The surface this nanobody covered on its target, an anti-sigma factor antagonist from Thermomonosporaceae, took in two helical stretches and the loops beside them, with exposed hydrophobic side chains lying among polar and charged ones. All structures and binding effects described here were computed, not measured.

Target sequence: MRQLTLTTRGRDGCAVISLRGELDIASADDLRRHLHAARRTHGDHLVLDLDDLEFMDSHGLSVIIGCHKAVTAGAGSLALTGARPIVRRTLQITGLDRRLSLYDTVEEATASTARTARTAPAPAPPAGEAATRPEATPA

Starting nanobody: QVQLVESGGGLVQAGGSLRLSCAASGSISSFIFIGWYRQAPGKQRELVAAIVADVYIRYADSVKGRFTLSRDNAKNTVYLQMNSLKPEDTAVYYCNVMRGDMYWGQGTQVTVSS

Predicted complex (target, then binder):
Amino acid sequence: MRQLTLTTRGRDGCAVISLRGELDIASADDLRRHLHAARRTHGDHLVLDLDDLEFMDSHGLSVIIGCHKAVTAGAGSLALTGARPIVRRTLQITGLDRRLSLYDTVEEATASTARTARTAPAPAPPAGEAATRPEATPA
Amino acid sequence: QVQLVESGGGLVQAGGSLRLSCAASGSISSFIFIGWYRQAPGKQRELVAAIVADVYIRYADSVKGRFTLSRDNAKNTVYLQMNSLKPEDTAVYYCNVMRGDMYWGQGTQVTVSS
Repeated sequence: MRQLTLTTRGRDGCAVISLRGELDIASADDLRRHLHAARRTHGDHLVLDLDDLEFMDSHGLSVIIGCHKAVTAGAGSLALTGARPIVRRTLQITGLDRRLSLYDTVEEATASTARTARTAPAPAPPAGEAATRPEATPA
Repeated sequence: QVQLVESGGGLVQAGGSLRLSCAASGSISSFIFIGWYRQAPGKQRELVAAIVADVYIRYADSVKGRFTLSRDNAKNTVYLQMNSLKPEDTAVYYCNVMRGDMYWGQGTQVTVSS
């Protein structure tokens, strides 16, 4: 029996989450909690490294889809790397390969995400941060 | 929208066999995931057997060699043949399929007496 092992590291403005083992109904909630914690620590630009992921069931896939929706609602991103053939075919059949960013390596994913984050329009600053706070106007 | 109806559960003595069926209201040939899960009283639901990406069959270690997953696309039905049943196989068995959305049956009870 293979448990799911999850690790997170920061890289180039992204959280890189490595998945090893099996992602199924027994471990899907662990992934969900881990992703939530990674977003708090590193922000909403995520890279899932699937190089060592041997199996994924529908519950695992649902967590990934839900995470993608959550981060893109807030101008974040989710990229996947290193998917083995069975996981890659699963993504292709569902059409998620066209909705998610897929790369061969973590290096490619983090570089592309960093470029996207630098070149995307910045979210509007909080109201108190923009040019609406000129502090020098009191005469 | 897909509806799933499980059947074939019941009471059986240890060492016996049962075949579970899951009839789908639509074609099953395009699902990326077709599988069986089970939940024993007081325990978390667990994967029993699945066909993934139309070609890859996965069994839980606890049932490997005893259970066989199959399907009949013409009947839109998924089967779980359960041989050499043990009391620890006692659970409600659920059919699950996925094609974008995930669909569940209501479950069928399997009880294995010692």

Numbering runs sequentially along each chain, not by an antibody scheme. Mutations always refer to the binder, and each variant was compared with its parent, the best design up to that point.

The first variant combined I32V and F33D in CDR1 with Y56W and R58K in CDR2, and was predicted to bind less well than the parent. It yielded no reliable model of the complex, so blame could not be assigned. One suspect was Asp33, since the phenylalanine it replaced had lain against the target's Ser58 and negatively charged Asp57.

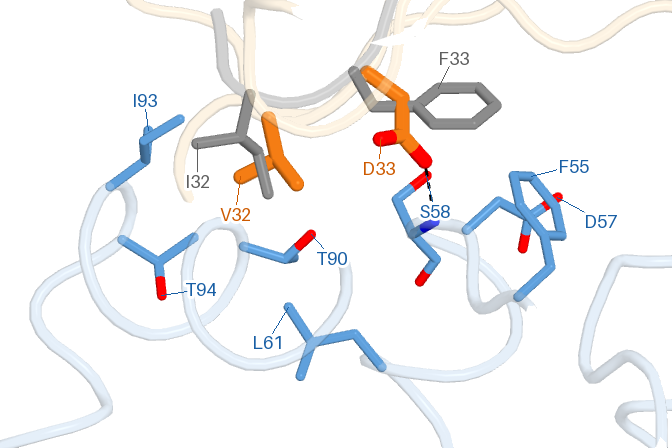
F33D and I32V near target Asp57, Ser58, Ile93 and Thr94, with old side chains in gray, new ones in orange and target residues in blue. Here and below, any dashes link polar atoms that lie close in one sampled model; the discussion ignores those that don't recur across predictions.

The A53Q, R58K variant showed essentially unchanged predicted binding and was not kept. In CDR2, Gln53 touched the target's Ile93 where alanine had touched Arg89. Lys58 preserved the arginine's salt bridge to target Glu22 and its contact with Phe55, though it sat near the like charge of Arg2.

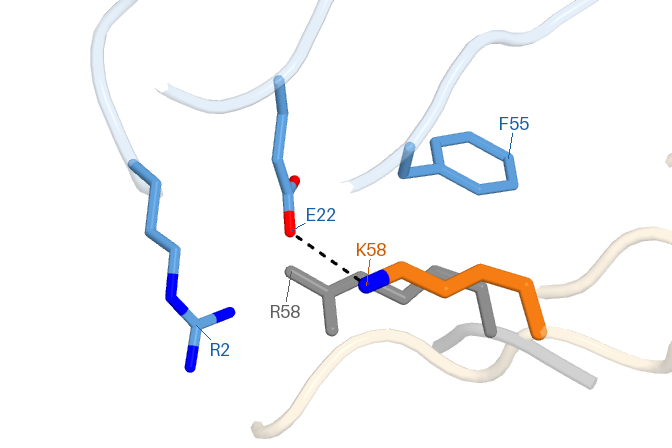
R58K with target Arg2, Glu22 and Phe55.

After F33W, the computed affinity was lower. The binder's Phe33 had rested against target Asp57 and Ser58, whereas the tryptophan variant could not be placed with confidence. The larger indole may have been too bulky there.

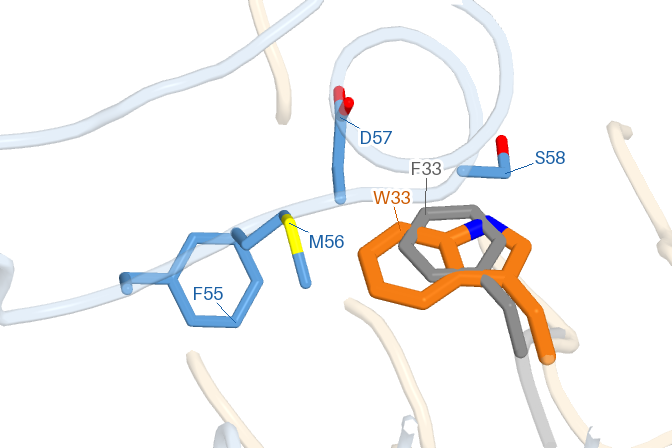
F33W beside target Asp57 and Ser58.

Given R58K together with M98Y in CDR3, the binder was expected to bind better, and this became the parent. Lys58 retained target Glu22 and Phe55, while Tyr98 met Ser58 and Leu61 just as methionine had. With the partners unchanged, the contacts did not explain the gain.

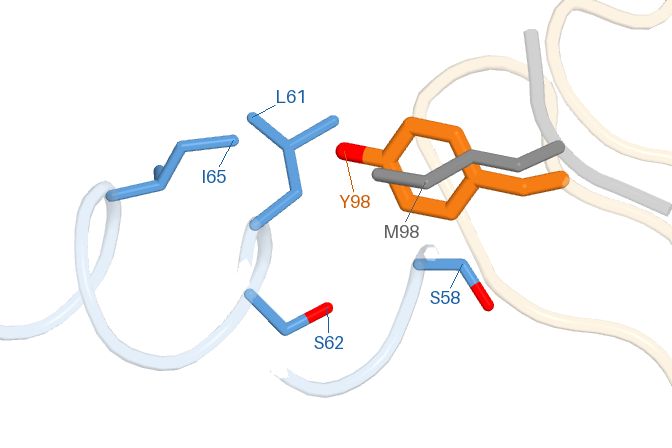
M98Y near target Ser58 and Leu61.

Judged against this parent, D54L in CDR2 with M102L in CDR3 conferred no real change in predicted binding, and both were set aside. Leu54 settled against the target's Ile93, which aspartate had only grazed, and Leu102 kept methionine's contacts with Ser58 and His59. Target Leu61 meanwhile traded the binder's Tyr98 for Phe33.

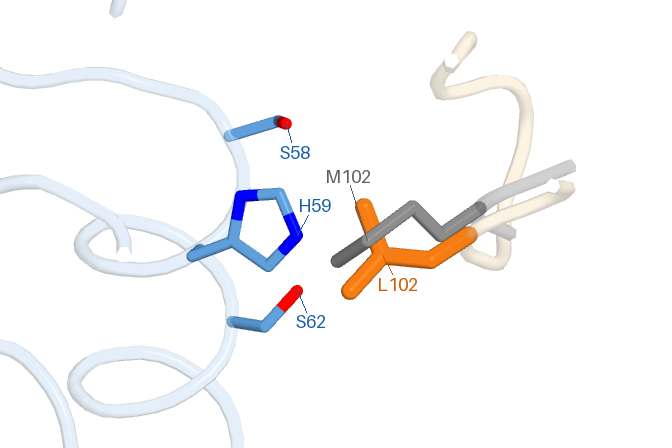
M102L beside target Ser58 and His59.

The F33Q, D54L variant showed improved binding in the model and became the parent. Gln33 stayed against target Asp57 and hydrogen-bonded to both the backbone and side chain of Ser58, which a phenyl ring cannot do. Leu54 again met Ile93, and the binder's Asn96 gained a hydrogen bond to His59. Since D54L had just been part of a neutral pair, glutamine seemed the likelier contributor, though it was never tested alone.

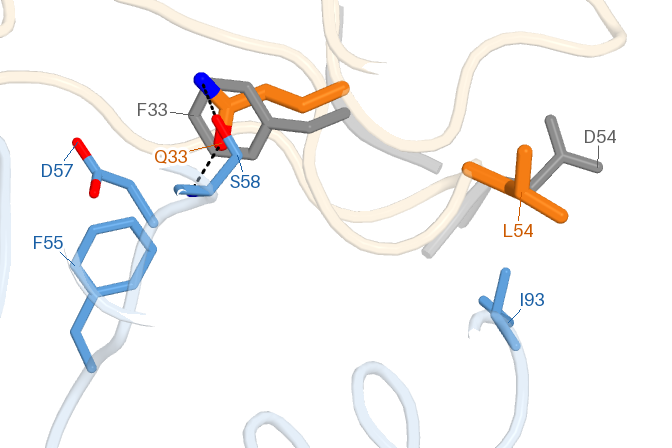
F33Q and D54L with target Asp57, Ser58 and Ile93.

After K58M and Y98R, the predicted affinity was much lower, and no dependable binding mode emerged. Methionine could not replace the lysine's salt bridge to target Glu22, and arginine put a charge where tyrosine had touched the hydrophobic Leu61. Either could have been costly.

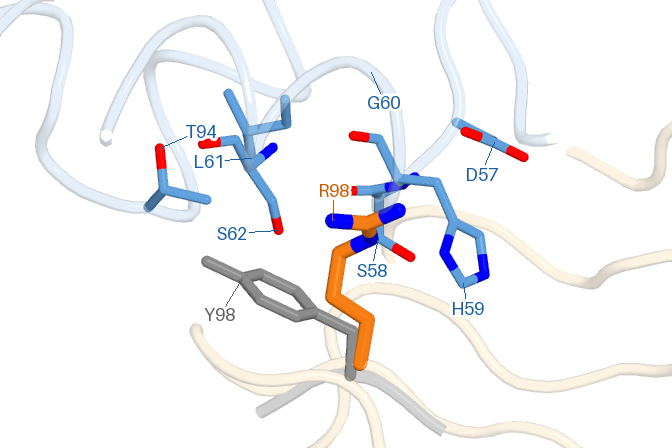
Y98R laid onto the parent's pose, near target Ser58 and Leu61.

With Q33N, L54N, Y98M and R99S, the binder was expected to bind far worse, again without a trustworthy pose. Asparagine may have been too short to reproduce Gln33's bonds to target Ser58, and at binder position 54 it removed a hydrophobic partner for Ile93. Tyr98 had touched the target while Arg99 had no consistent contact, but the effects could not be separated.

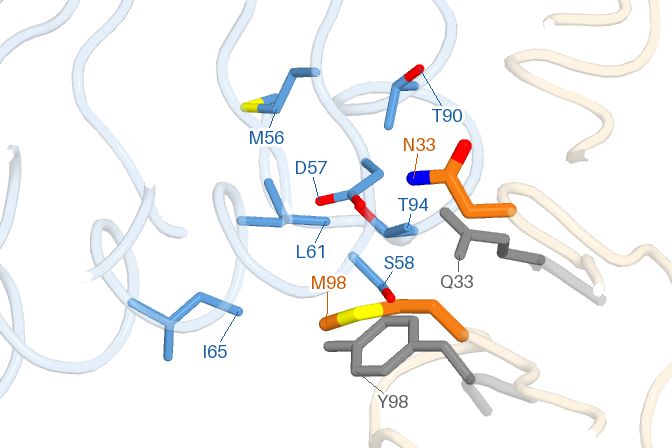
Y98M and Q33N around target Asp57, Ser58 and Leu61.

Relative to the parent, I32V, V55T, R99E and M102L conferred improved predicted binding, and all were carried forward. Val32 kept target Thr94 but let go of Ile93, Thr55 in CDR2 newly brushed Arg89, and Leu102 stayed on Ser58 and His59. Glu99 in CDR3, like the arginine before it, had no stable partner. The binder's framework Asp61 exchanged a salt bridge with target Arg2 for a hydrogen bond to the Met1 backbone. None of these shifts clearly accounted for the gain.

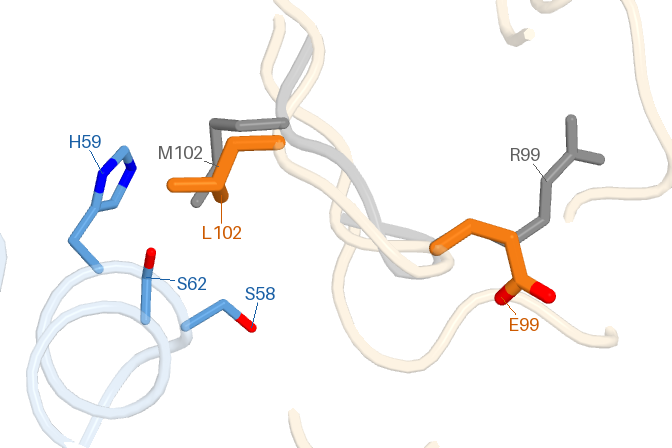
M102L and R99E, with target Ser58, His59 and Ser62.

The V52Q, Y56F variant, altered only in CDR2, showed reduced predicted binding. Gln52 kept valine's contact with target Phe55 and added a hydrogen bond to the Met56 backbone, while the new phenylalanine touched Phe55 and Ile86 as tyrosine had. Burying a polar amide or losing the tyrosine hydroxyl might have cost more than the new bond returned.

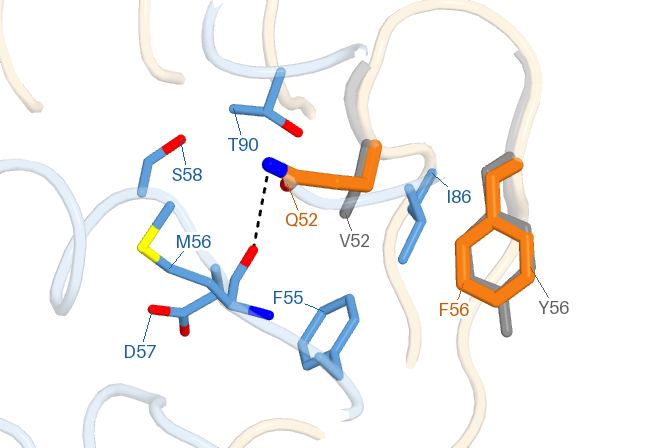
V52Q and Y56F near target Phe55, Met56 and Ile86.

After T55V and Y56S, the modelled affinity was lower. Valine brushed target Arg89 much as threonine had, but serine lost the tyrosine's contact with Phe55 and scarcely reached Ile86. The binder's Val52 picked up Ile86, and its Lys58 sat close to the positive Arg2. Removing an aromatic ring from this hydrophobic patch was the most plausible cause.

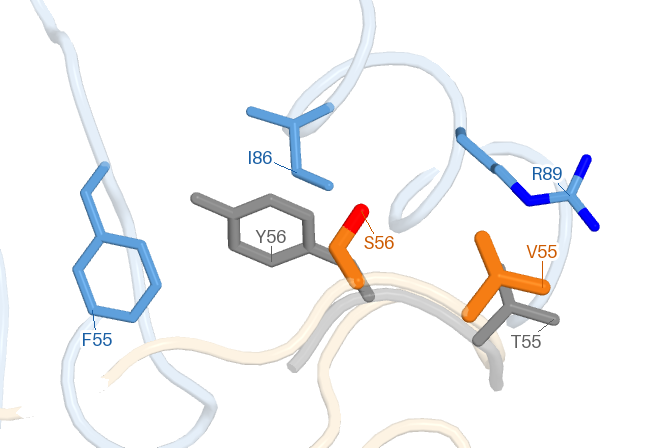
Y56S and T55V with target Phe55, Ile86 and Arg89.

Given Y98H alone, the binder was expected to bind better, and this became the parent. Histidine gave up tyrosine's contact with target Leu61 but stayed against Ser58 and formed a hydrogen bond to it. A compact ring with a polar partner for that serine apparently mattered more than the extra hydrophobic reach.

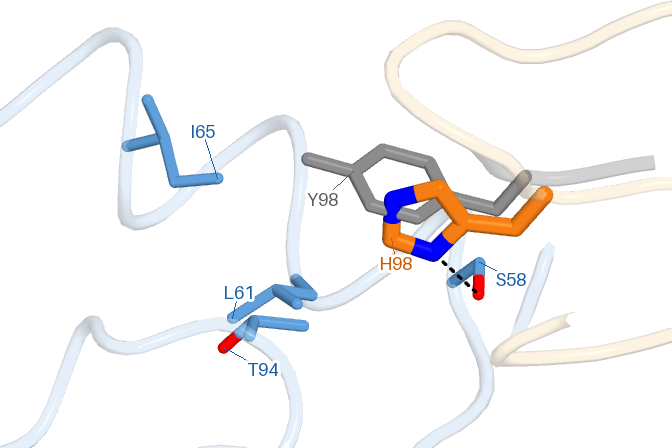
Y98H near target Ser58 and Leu61.

Judged against that parent, V32I, Q33N, L54G and H98M conferred greatly diminished predicted binding. Asn33 and Met98 both lost their predecessors' hydrogen bonds to target Ser58, although methionine reached Leu61 and Ile65. Gly54 hardly touched Ile93, Ile32 shifted from Thr94 to Ile93, and the binder's framework Gln44 lost its hold on Ala26. The result fitted an important role for bonding to Ser58, without isolating it.

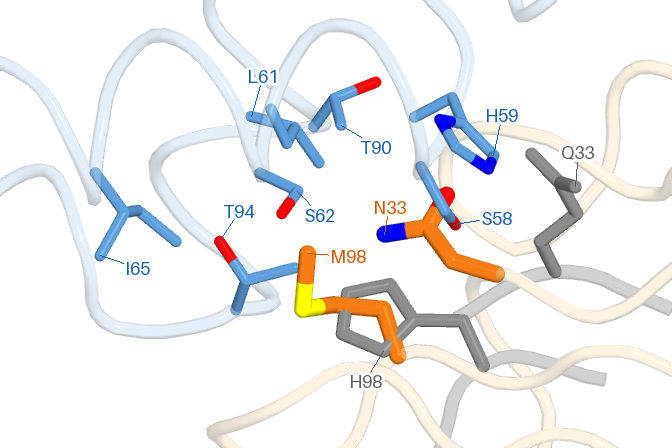
H98M and Q33N around target Ser58, Leu61 and Ile65.

The A53Y variant showed sharply reduced binding in the model. Alanine had touched only target Arg89, whereas tyrosine also met Ile86 and Thr90 and hydrogen-bonded to Thr90 and the Met56 backbone. These extra contacts did not explain the drop, though fitting the ring in may have strained the surrounding interface.

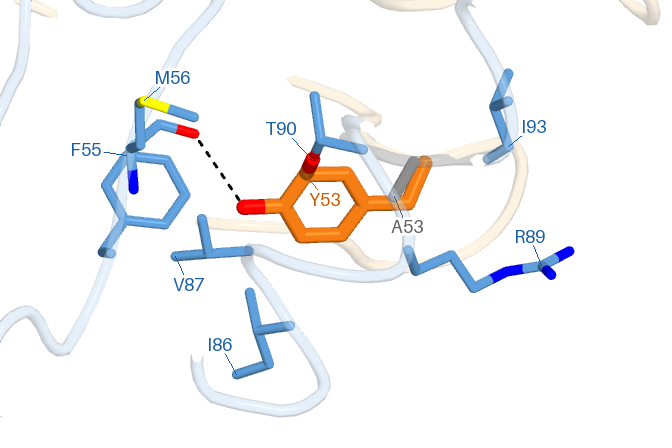
A53Y among target Met56, Ile86, Arg89 and Thr90.

After A53W, the predicted affinity was likewise much lower. Tryptophan left target Arg89 for Ile86 and Thr90, hydrogen-bonding to the latter, while the binder's Val32 lost Thr94. That suggested the ring was nudging CDR1 away from the helix.

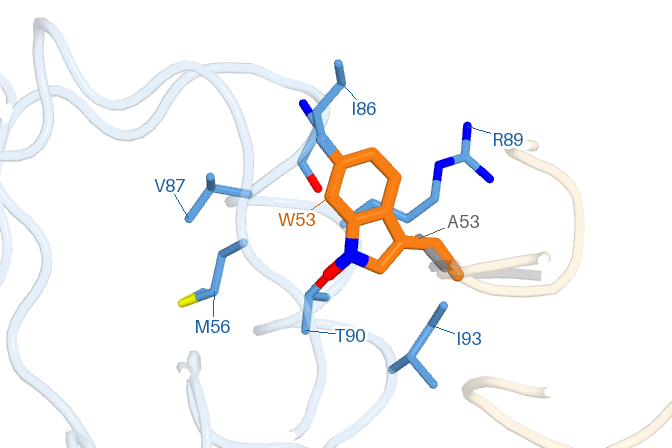
A53W near target Ile86, Arg89 and Thr90.

With A53I and L54Y, the binder was expected to bind far worse. Tyr54 touched target Ile93 as leucine had, while Ile53 spread beyond Arg89 to Ile86, Thr90 and Ile93. Although not tested alone, isoleucine resembled both aromatics at position 53 in pressing toward Ile86 and Thr90. The flexible glutamine tolerated earlier had met Ile93 instead, perhaps escaping the crowding.

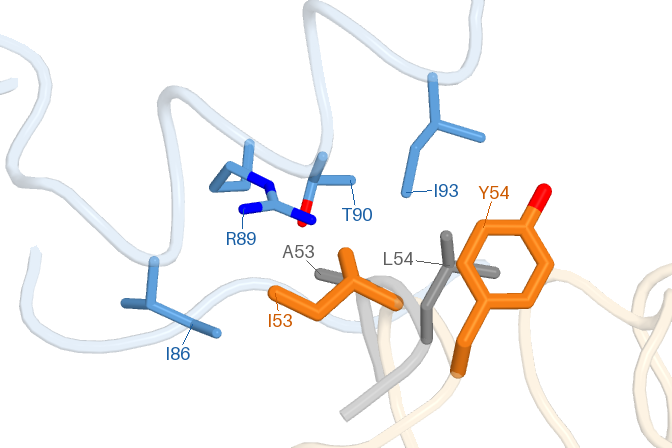
A53I and L54Y with target Ile86, Arg89, Thr90 and Ile93.

The best design overall was therefore the Y98H variant, predicted to bind far better than the starting nanobody and with a confidently modelled interface. It carried I32V, F33Q, D54L, V55T, R58K, Y98H, R99E and M102L.

Final nanobody: QVQLVESGGGLVQAGGSLRLSCAASGSISSFVQIGWYRQAPGKQRELVAAIVALTYIKYADSVKGRFTLSRDNAKNTVYLQMNSLKPEDTAVYYCNVHEGDLYWGQGTQVTVSS

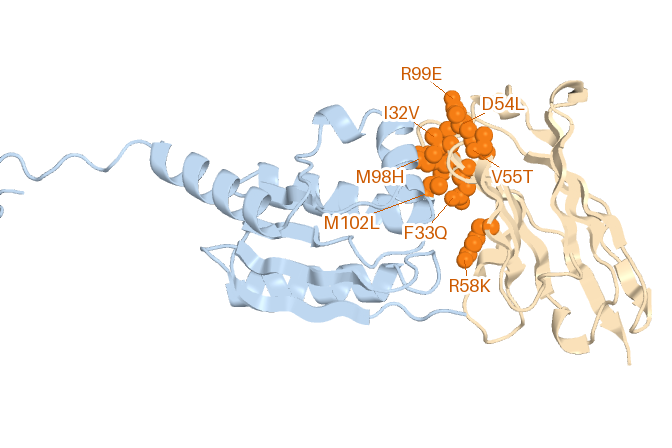
The whole final complex, with the target in pale blue, the binder in pale orange and side chains that differ from the start as orange spheres.

Taken together, the predictions favored hydrogen-bonding partners for the target's Ser58 and His59, supplied by Gln33 and His98 for the serine and Asn96 for the histidine, with Leu102 against both. Around that polar center they favored hydrophobic cover: binder Val52 and an aromatic Tyr56 on the target's Phe55 and Ile86 patch, Leu54 on Ile93, and Val32 on Thr94. A positive side chain at binder position 58 paired with target Glu22. The unmutated framework contributed too, with Tyr37 bonding to target Asp57, Gln44 holding Ala26, Leu47 touching Phe55, and Arg45 and Trp104 lying against Ile25.

The predictions argued most clearly against large rings at binder position 53, where alanine sufficed, and against tryptophan at 33. Less certainly, because other mutations came along, they disfavored isoleucine at 53, aspartate or asparagine at 33, serine at 56 and losing the charge at 58. Added contacts, even hydrogen bonds, did not help predicted binding when they came with bulk directed toward the target's Ile86 and Thr90.